The target is a nucleotidyltransferase from Desulfosarcina ovata.

Target sequence: MDVTSISLNHQQVIDALVQVLDKDKRVAFAYLYGSIAIEGSGHDVDVAVYPRSGIDDASLCIDLRIELHKKIGIAPESFDIQNISGIIEKGDILALLYLRNVLEKGMILVNKEKVVHADFLERYGRKFRACESLMKELLT

Starting binder: MKKEERKKFIAELEAEEEYLKENSEFYAFLLKEALEDLEDDDDDSDDEEKIERILERLEEDYEASKKELEPAKKEIKKILR

Predicted starting complex, target first:
């Protein structure tokens, strides 16, 4: 079998993402977004990951890229994995626009903690509402 | 008011209405996503109760966004009449 010439389709990438993310006990929920989520094509795989509370997540994104490479042979540099745990509270307007794109145009890959995910949506909604007038001014 | 000035003013009101409509649709999206968390919940009643309280807060945000939209719609209809 010639693995160096294998072209993976989108479903194979999604299946591998779900398996790796589901197995990693540090992950609460995760989204696929970007061109592969919207268009079904592209070389970069964009993933947003929300870790469970109370865990050491310092190496989480790097570890996930390594596990994905081991599983499906795609170069680790092709995965853009972002830890989004603090982004609502620390984020500026650009972070809020990033998250809106993830939520509206992405797809959920795993959701292992329903309360954590619902709380994230509510916290984002509150922050977005508080920043609406500033966003409107930037567009004028 | 000159004709061109009135057209510009109406266009500004229509842009404001569209902005508020898109925001209201976004809150509805967030509410829908959180409802799916409730529907996927298993038999853990503590999680269900927590999600229901979160839904109530999301519903408040959605209803507030709708109330902001209704006065803008009325103002545009009044001008276009």
């Amino acid at each position: 079998m010639d693995v160096t010439s294998i072209s993976l389709n989108h479903q194979q990438v999604i299946d591998a993402l779900v398996q790796v993310l589901d197995k990693d006990k540090r992950v609460a929920f995760a989204y696929l977004y970007g061109s592969i989520a919207i268009e079904g094509s592209g070389h970069d795989v964009d993933v947003a990951v929300y870790p469970r509370s109370g865990i050491d997540d310092a190496s989480l994104c790097i570890d996930l890229r390594i596990e994905l490479h081991k599983k499906i042979g795609i170069a680790p540099e092709s995965f853009d994995i972002q830890n989004i745990s603090g982004i609502i509270e620390k984020g500026d307007i650009l972070a809020l626009l990033y998250l809106r794109n993830v939520l509206e145009k992405g797809m959920i890959l795993v959701n292992k903690e329903k309360v954590v995910h619902a709380d994230f949506l509510e916290r984002y909604g509150r922050k977005f509402r508080a920043c609406e007038s500033l966003m409107k001014e930037l567009l004028t | 008011m000159k004709k061109e000035e009135r057209k510009k003013f109406i266009a500004e009101l229509e842009a404001e209405e569209e902005y508020l409509k898109e925001n209201s649709e976004f809150y509805a999206f967030l509410l829908k996503e959180a409802l799916e968390d409730l529907e996927d919940d298993d038999d853990d009643s503590d999680d269900e109760e927590k999600i229901e309280r979160i839904l109530e807060r999301l519903e408040e945000d959605y209803e507030a966004s709708k109330k902001e939209l209704e006065p803008a719609k009325k103002e545009i209809k009044k001008i276009l009449r």

All the structures and effects here are computed, not measured, and come from assessing the interface of each predicted complex.

The first mutant combines E16A, A34G and D37N in the binder's first helix. It scores far below the starting design, our initial reference, and cannot be placed reliably on the target. In the reference, binder Glu16 forms a salt bridge with target Lys136, Ala34 rests against target Ala118, and Asp37 hydrogen-bonds to target Asn111, His117 and the backbone of Ala118. The mutations remove both acidic groups and put a flexible glycine in the helix, any of which could contribute.

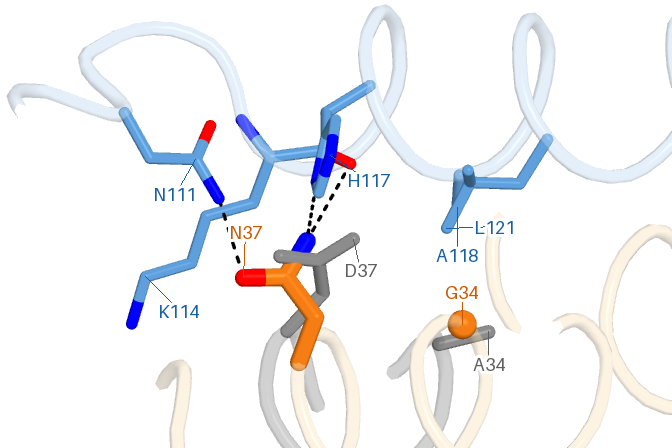
D37N and A34G near target Asn111, His117 and Ala118, with old side chains gray, new ones orange and target residues blue. Throughout, dashed lines are the polar contacts of just the one model drawn; a bond that most other predictions lack is treated as absent in the text.

With A34V alone, predicted binding is essentially unchanged, and the reference stays. Binder Val34 packs against target Leu121 and Glu122, where alanine touched Ala118. Elsewhere, binder Asp40 gains a salt bridge to target Lys114, while binder Glu16 and Tyr19 lose their hold on target Lys136. A slightly larger hydrophobic group seems to fit here, with gains and losses roughly cancelling.

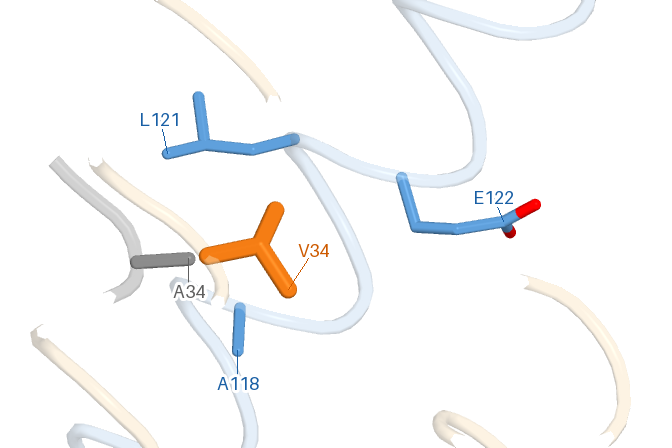
A34V beside target Ala118, Leu121 and Glu122.

F26S, E33D and I54S together send computed binding sharply down, leaving no dependable pose. In the reference, binder Phe26 lies against target Arg100, Glu104, Tyr124 and Phe128, and Ile54 in the second helix covers target Ala118, Asp119 and Glu122. Binder Glu33 only grazes target Leu121. Replacing both hydrophobic residues with small, polar serines plausibly strips away too much packing.

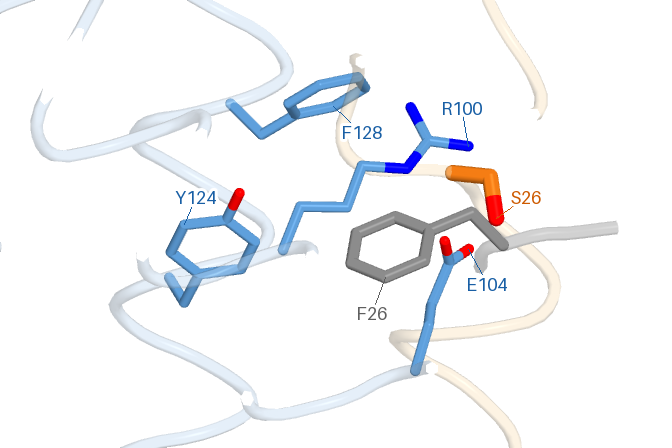
F26S overlaid on the reference pose, with target Arg100, Glu104, Tyr124 and Phe128.

The next mutant, N23R, F26I and D40R, is strongly disfavored by the calculation and has no trustworthy placement. Binder Asn23 normally hydrogen-bonds to target Glu132 and touches Phe128, a spot where arginine may be too long. Isoleucine keeps position 26 hydrophobic but lacks the flat ring, and Arg40 puts a positive charge in the binder loop next to target Lys114. Their effects cannot be separated.

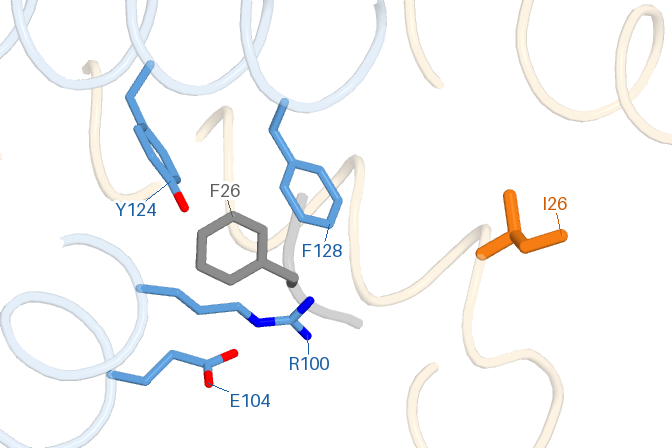
F26I overlaid on the reference pose, among target Arg100, Glu104, Tyr124 and Phe128.

For N23D by itself, the modelled interface deteriorates severely, and the binder's position becomes uncertain. Aspartate is nearly the same shape as asparagine, so chemistry is the likely cause. The amide of binder Asn23 can donate a hydrogen bond to target Glu132, whereas a carboxylate cannot and would repel that acid.

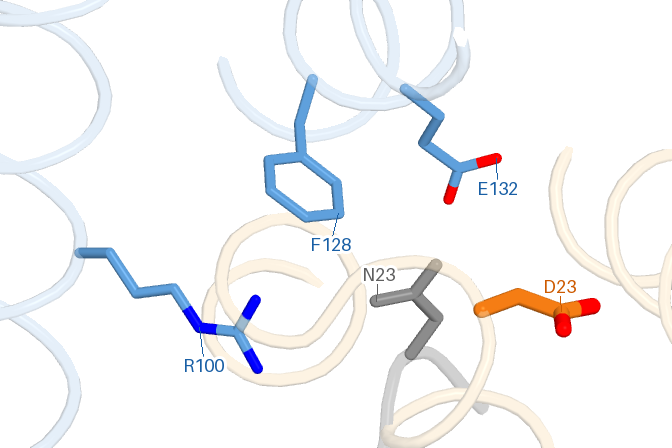
N23D overlaid on the reference pose, near target Arg100, Phe128 and Glu132.

S24Q scores above the reference and takes its place. Neither serine nor glutamine at this first-helix position makes a lasting contact with the target, although a salt bridge appears farther along, between binder Asp40 and target Lys114. Glutamine generally suits a helix better than serine and may steady this one, but the local contacts do not explain the gain.

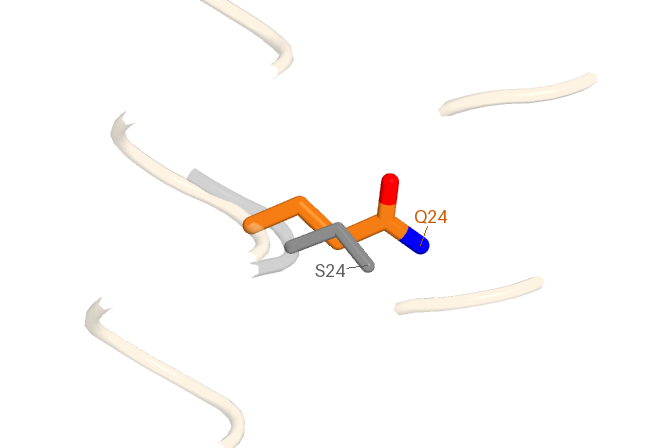
S24Q, with no target residue close enough to be drawn.

On this Gln24 background, A34V with D47E greatly reduces predicted binding, and no convincing pose emerges. In the reference, binder Ala34 sits against target Ala118 and Leu121, while Asp47 in the second helix has no persistent partner. Valine was tolerated earlier, so the loss could come from the longer acid at 47, the new background or the combination.

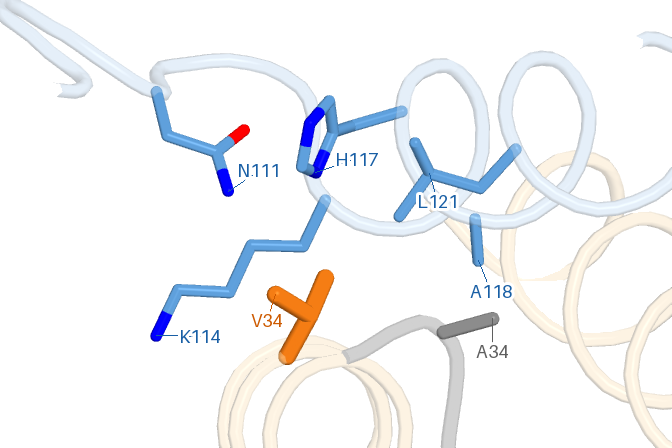
A34V overlaid on the reference pose, near target His117, Ala118 and Leu121.

A mutant carrying E22K, F26W and L58M scores far below the reference, with its docking unresolved. Binder Glu22 only brushes target Arg100, but lysine would bring a like charge to it. Tryptophan has to fit where binder Phe26 is already surrounded by target Arg100, Leu103, Glu104, Tyr124 and Phe128, and may be too bulky. Methionine, meanwhile, is more flexible than the binder's Leu58, which leans on target Glu122.

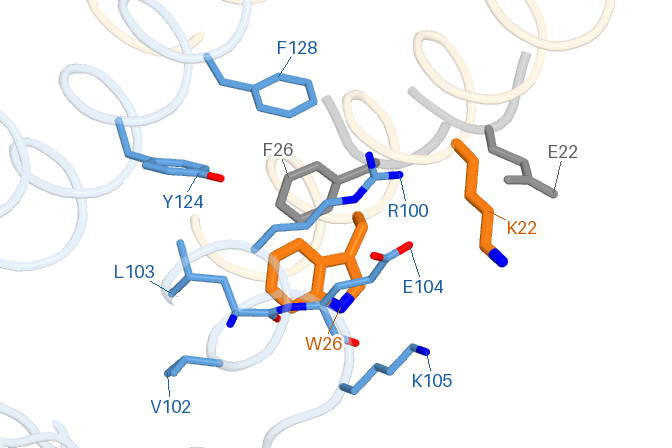
F26W and E22K overlaid on the reference pose, with target Arg100, Leu103, Glu104, Tyr124 and Phe128.

Computed binding goes down steeply with N23H, F26Q and R57Y, for which the pose is unreliable. In this reference, binder Asn23 hydrogen-bonds to both target Arg100 and Glu132, a geometry that histidine may not reproduce. Glutamine replaces the binder's aromatic ring at 26 with a polar group. Tyrosine at 57 cannot form the salt bridges that binder Arg57 makes with target Asp119 and Glu122.

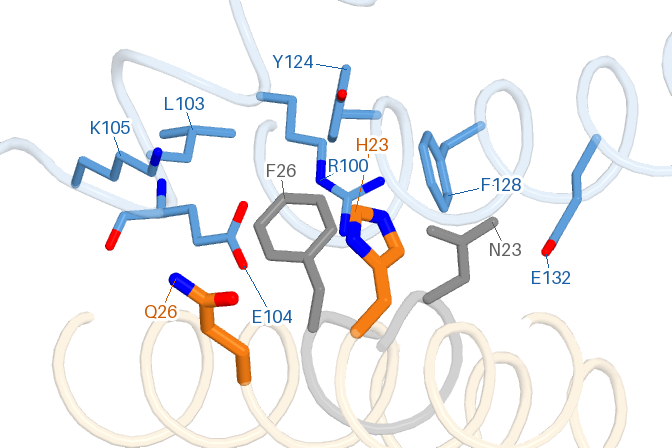
F26Q and N23H overlaid on the reference pose, near target Arg100, Tyr124, Phe128 and Glu132.

The calculation heavily disfavors Y27E paired with E33H and finds no settled binding mode. Binder Tyr27 lies over target Gly125 and Arg129, where the glycine's lack of a side chain leaves room for a broad ring. Glutamate would probably cover that helix surface poorly, even with an arginine nearby. Binder Glu33 has only a glancing contact with target Leu121, but histidine there could still share the blame.

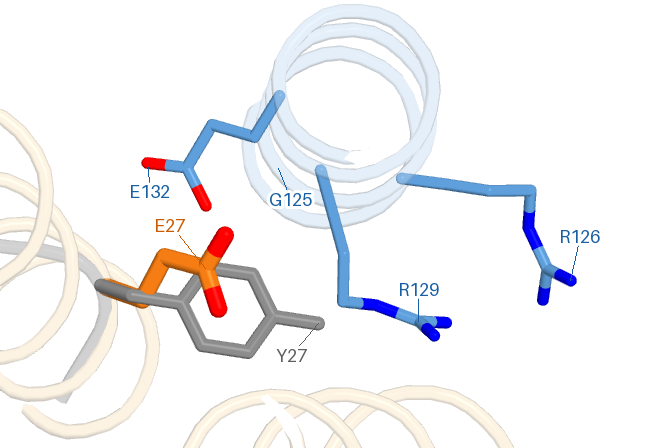
Y27E near target Gly125, Arg126, Arg129 and Glu132.

A34E on its own scores far below the reference, and the complex cannot be modelled with confidence. Binder Ala34 faces the nonpolar side chains of target Ala118 and Leu121. Since valine was accepted in the starting design, a little extra volume seems tolerable, while a longer, charged side chain probably is not.

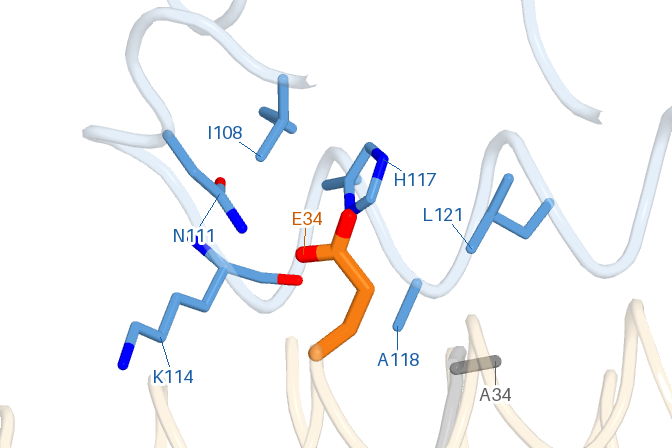
A34E overlaid on the reference pose, near target His117, Ala118 and Leu121.

With D43L and K78R, the modelled interface improves, and both mutations pass into the new reference. Asp43 in the binder's loop had no regular target contact, whereas Leu43 packs against target Lys114, presumably along its hydrocarbon stem. Binder Leu30 also picks up target Leu121. Position 78 in the second helix makes no steady contact with either side chain. The leucine offers the more visible explanation, but it is not tested alone.

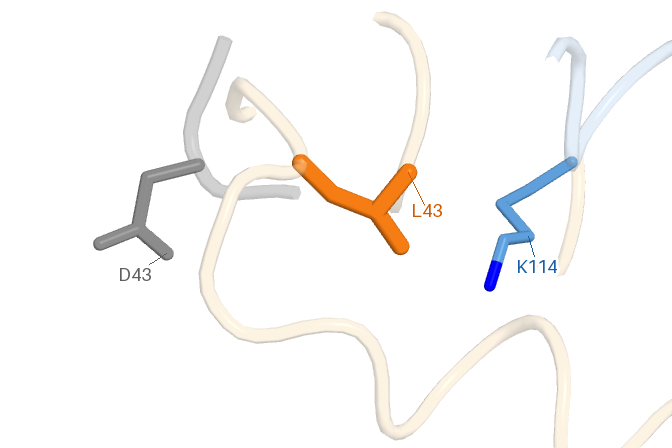
D43L beside target Lys114, with the previous binder overlaid on the new pose.

Combining A34V, D37G and L58M reduces predicted binding, so the reference stands. Binder Val34 packs more fully on target Ala118 and Leu121 than alanine did, and Met58 keeps the contact with target Glu122. Gly37, however, gives up the hydrogen bonds that binder Asp37 made to target Asn111, His117 and the Ala118 backbone, and hardly reaches Lys114. That is the most evident loss, though binder Tyr19 and Leu30 also slip off target Thr140 and Leu121, respectively.

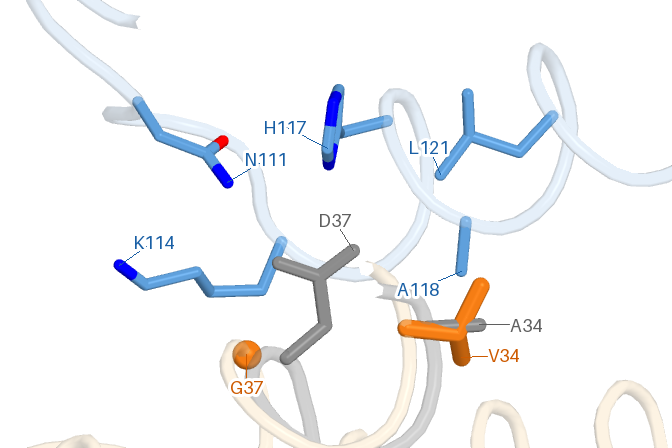
D37G and A34V near target Asn111, Lys114, His117, Ala118 and Leu121.

Y27D with D37I sends computed binding a long way down. Binder Asp27 gains a salt bridge to target Arg129 but loses the tyrosine's packing on target Gly125 and Phe128 and its hydrogen bonding to the target backbone. Binder Ile37 still touches target Lys114, His117 and Ala118, yet its side chain cannot hydrogen-bond. The new charge pair apparently fails to make up for the combined losses.

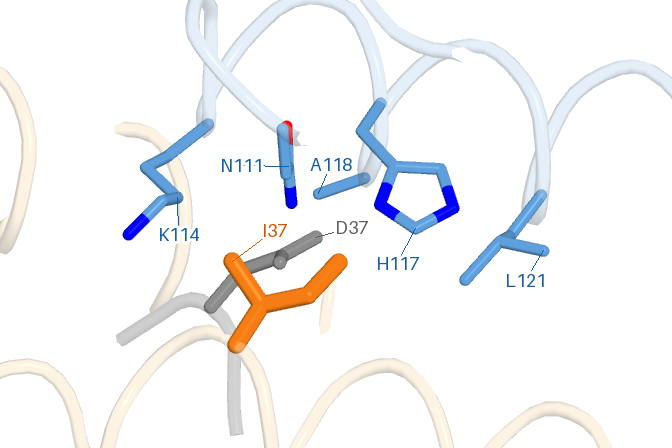
D37I among target Asn111, Lys114, His117 and Ala118.

Predicted binding is much reduced for F26M plus L30K, and the binder finds no well-defined position. Methionine is hydrophobic but lacks the rigid face that binder Phe26 presents to target Arg100, Glu104 and Tyr124. A helical turn away, lysine puts a charge where binder Leu30 meets target Leu121. Either could disrupt this largely nonpolar stretch of the binder.

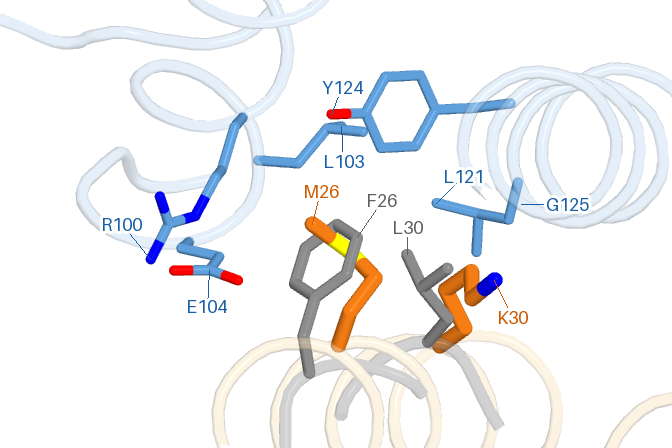
F26M and L30K near target Arg100, Leu103, Glu104, Leu121 and Tyr124.

S45N leaves computed binding about where it was and is not kept. Neither side chain engages the target consistently from this spot at the start of the binder's second helix, which fits the neutral result.

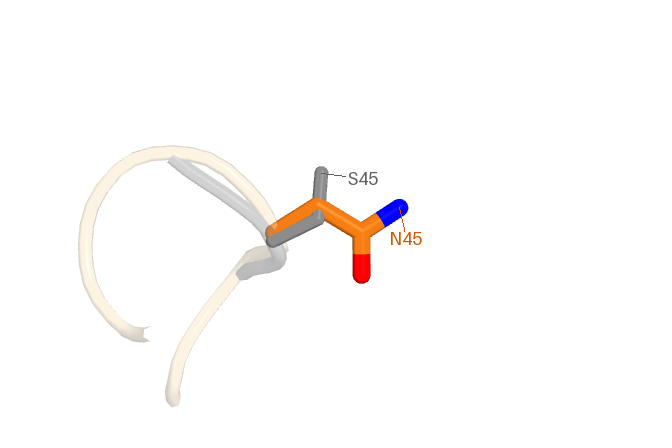
S45N, with no target residue within drawing range.

The mutant with F29I, E52L and I54A is favored by the calculation and becomes the reference. Binder Ile29 keeps the contact with target Glu104 but releases Leu103, which binder Phe26 and Leu30 now take up. Binder Ala54 still touches target Ala118 and Glu122, though no longer Asp119, while position 52 remains without a steady partner. Binder Glu33 gains a hydrogen bond to Tyr31 on a target strand, and the contacts of binder Tyr27, Leu30 and Leu43 with target Gly125, Leu121 and Lys114, respectively, disappear. Smaller side chains may let the helices settle differently, but no single mutation can be credited.

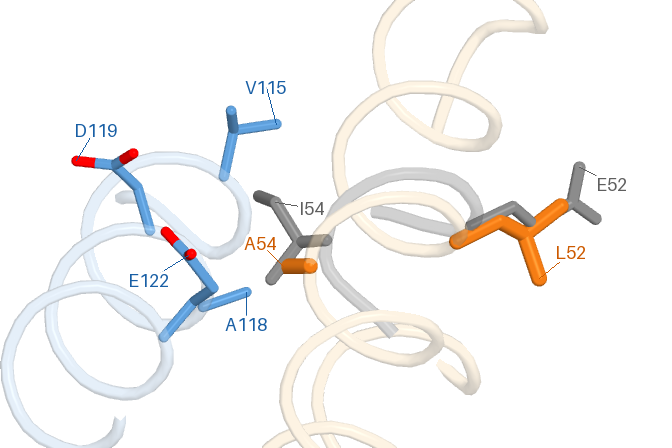
I54A and E52L, with target Val115, Ala118, Asp119 and Glu122.

With E33Q, predicted binding is effectively unchanged, and Glu33 is retained. Binder Gln33 preserves the hydrogen bond to target Tyr31 and trades the one to His117 for one to the backbone of Leu103. Hydrogen bonding therefore seems to be enough here, with or without a negative charge.

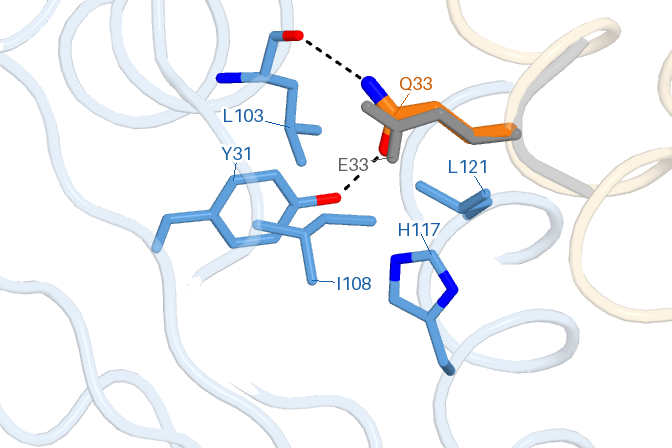
E33Q near target Tyr31, Leu103 and His117.

The best design overall carries S24Q, F29I, D43L, E52L, I54A and K78R. It scores far above the starting binder, and its interface is predicted with confidence.

Final binder: MKKEERKKFIAELEAEEEYLKENQEFYAILLKEALEDLEDDDLDSDDEEKILRALERLEEDYEASKKELEPAKKEIKRILR

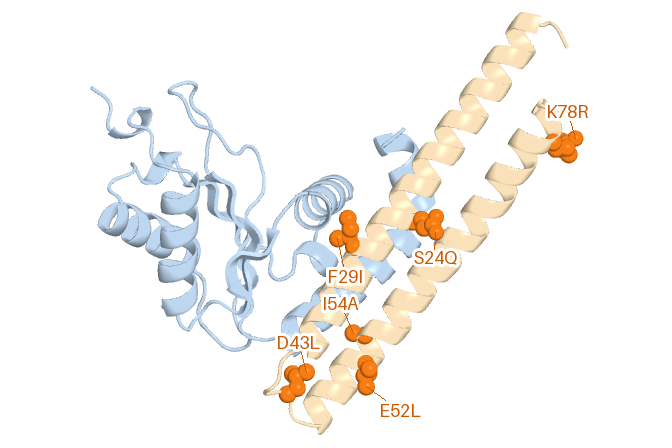
The final complex, with the target pale blue, the binder pale orange and side chains that differ from the start as orange spheres.

For this target, the predictions favor a binder whose first helix combines hydrophobic packing with well-placed hydrogen bonds. The clearest preferences are a neutral amide at binder position 23, between target Arg100 and Glu132, and a small nonpolar residue at 34, near target Ala118 and Leu121. An acid at either position is strongly disfavored.

The calculation also favors keeping binder Phe26 against target Arg100, Leu103, Glu104 and Tyr124, Tyr27 against target Phe128 and Arg129, and Leu30 against target Leu103. Binder Asp37 supplies hydrogen bonds to target Asn111, His117 and Ala118. Every mutant that replaces one of these four scores lower, though always with other mutations present. Binder position 33 accepts glutamate or glutamine opposite target Tyr31.

At the edges of the modelled interface, binder Glu16 and Asp40 pair with target Lys136 and Lys114, and Tyr19 covers target Lys136, Leu139 and Thr140. The second helix adds binder Ile51, Ala54 and Leu58 along the target helix running from Val115 to Glu122. The predictions leave room for smaller side chains at 29 and 54, at least in combination, and argue against trading the binder's aromatic rings at 26 and 27 or its hydrogen-bonding group at 37 for extra charge or plain bulk.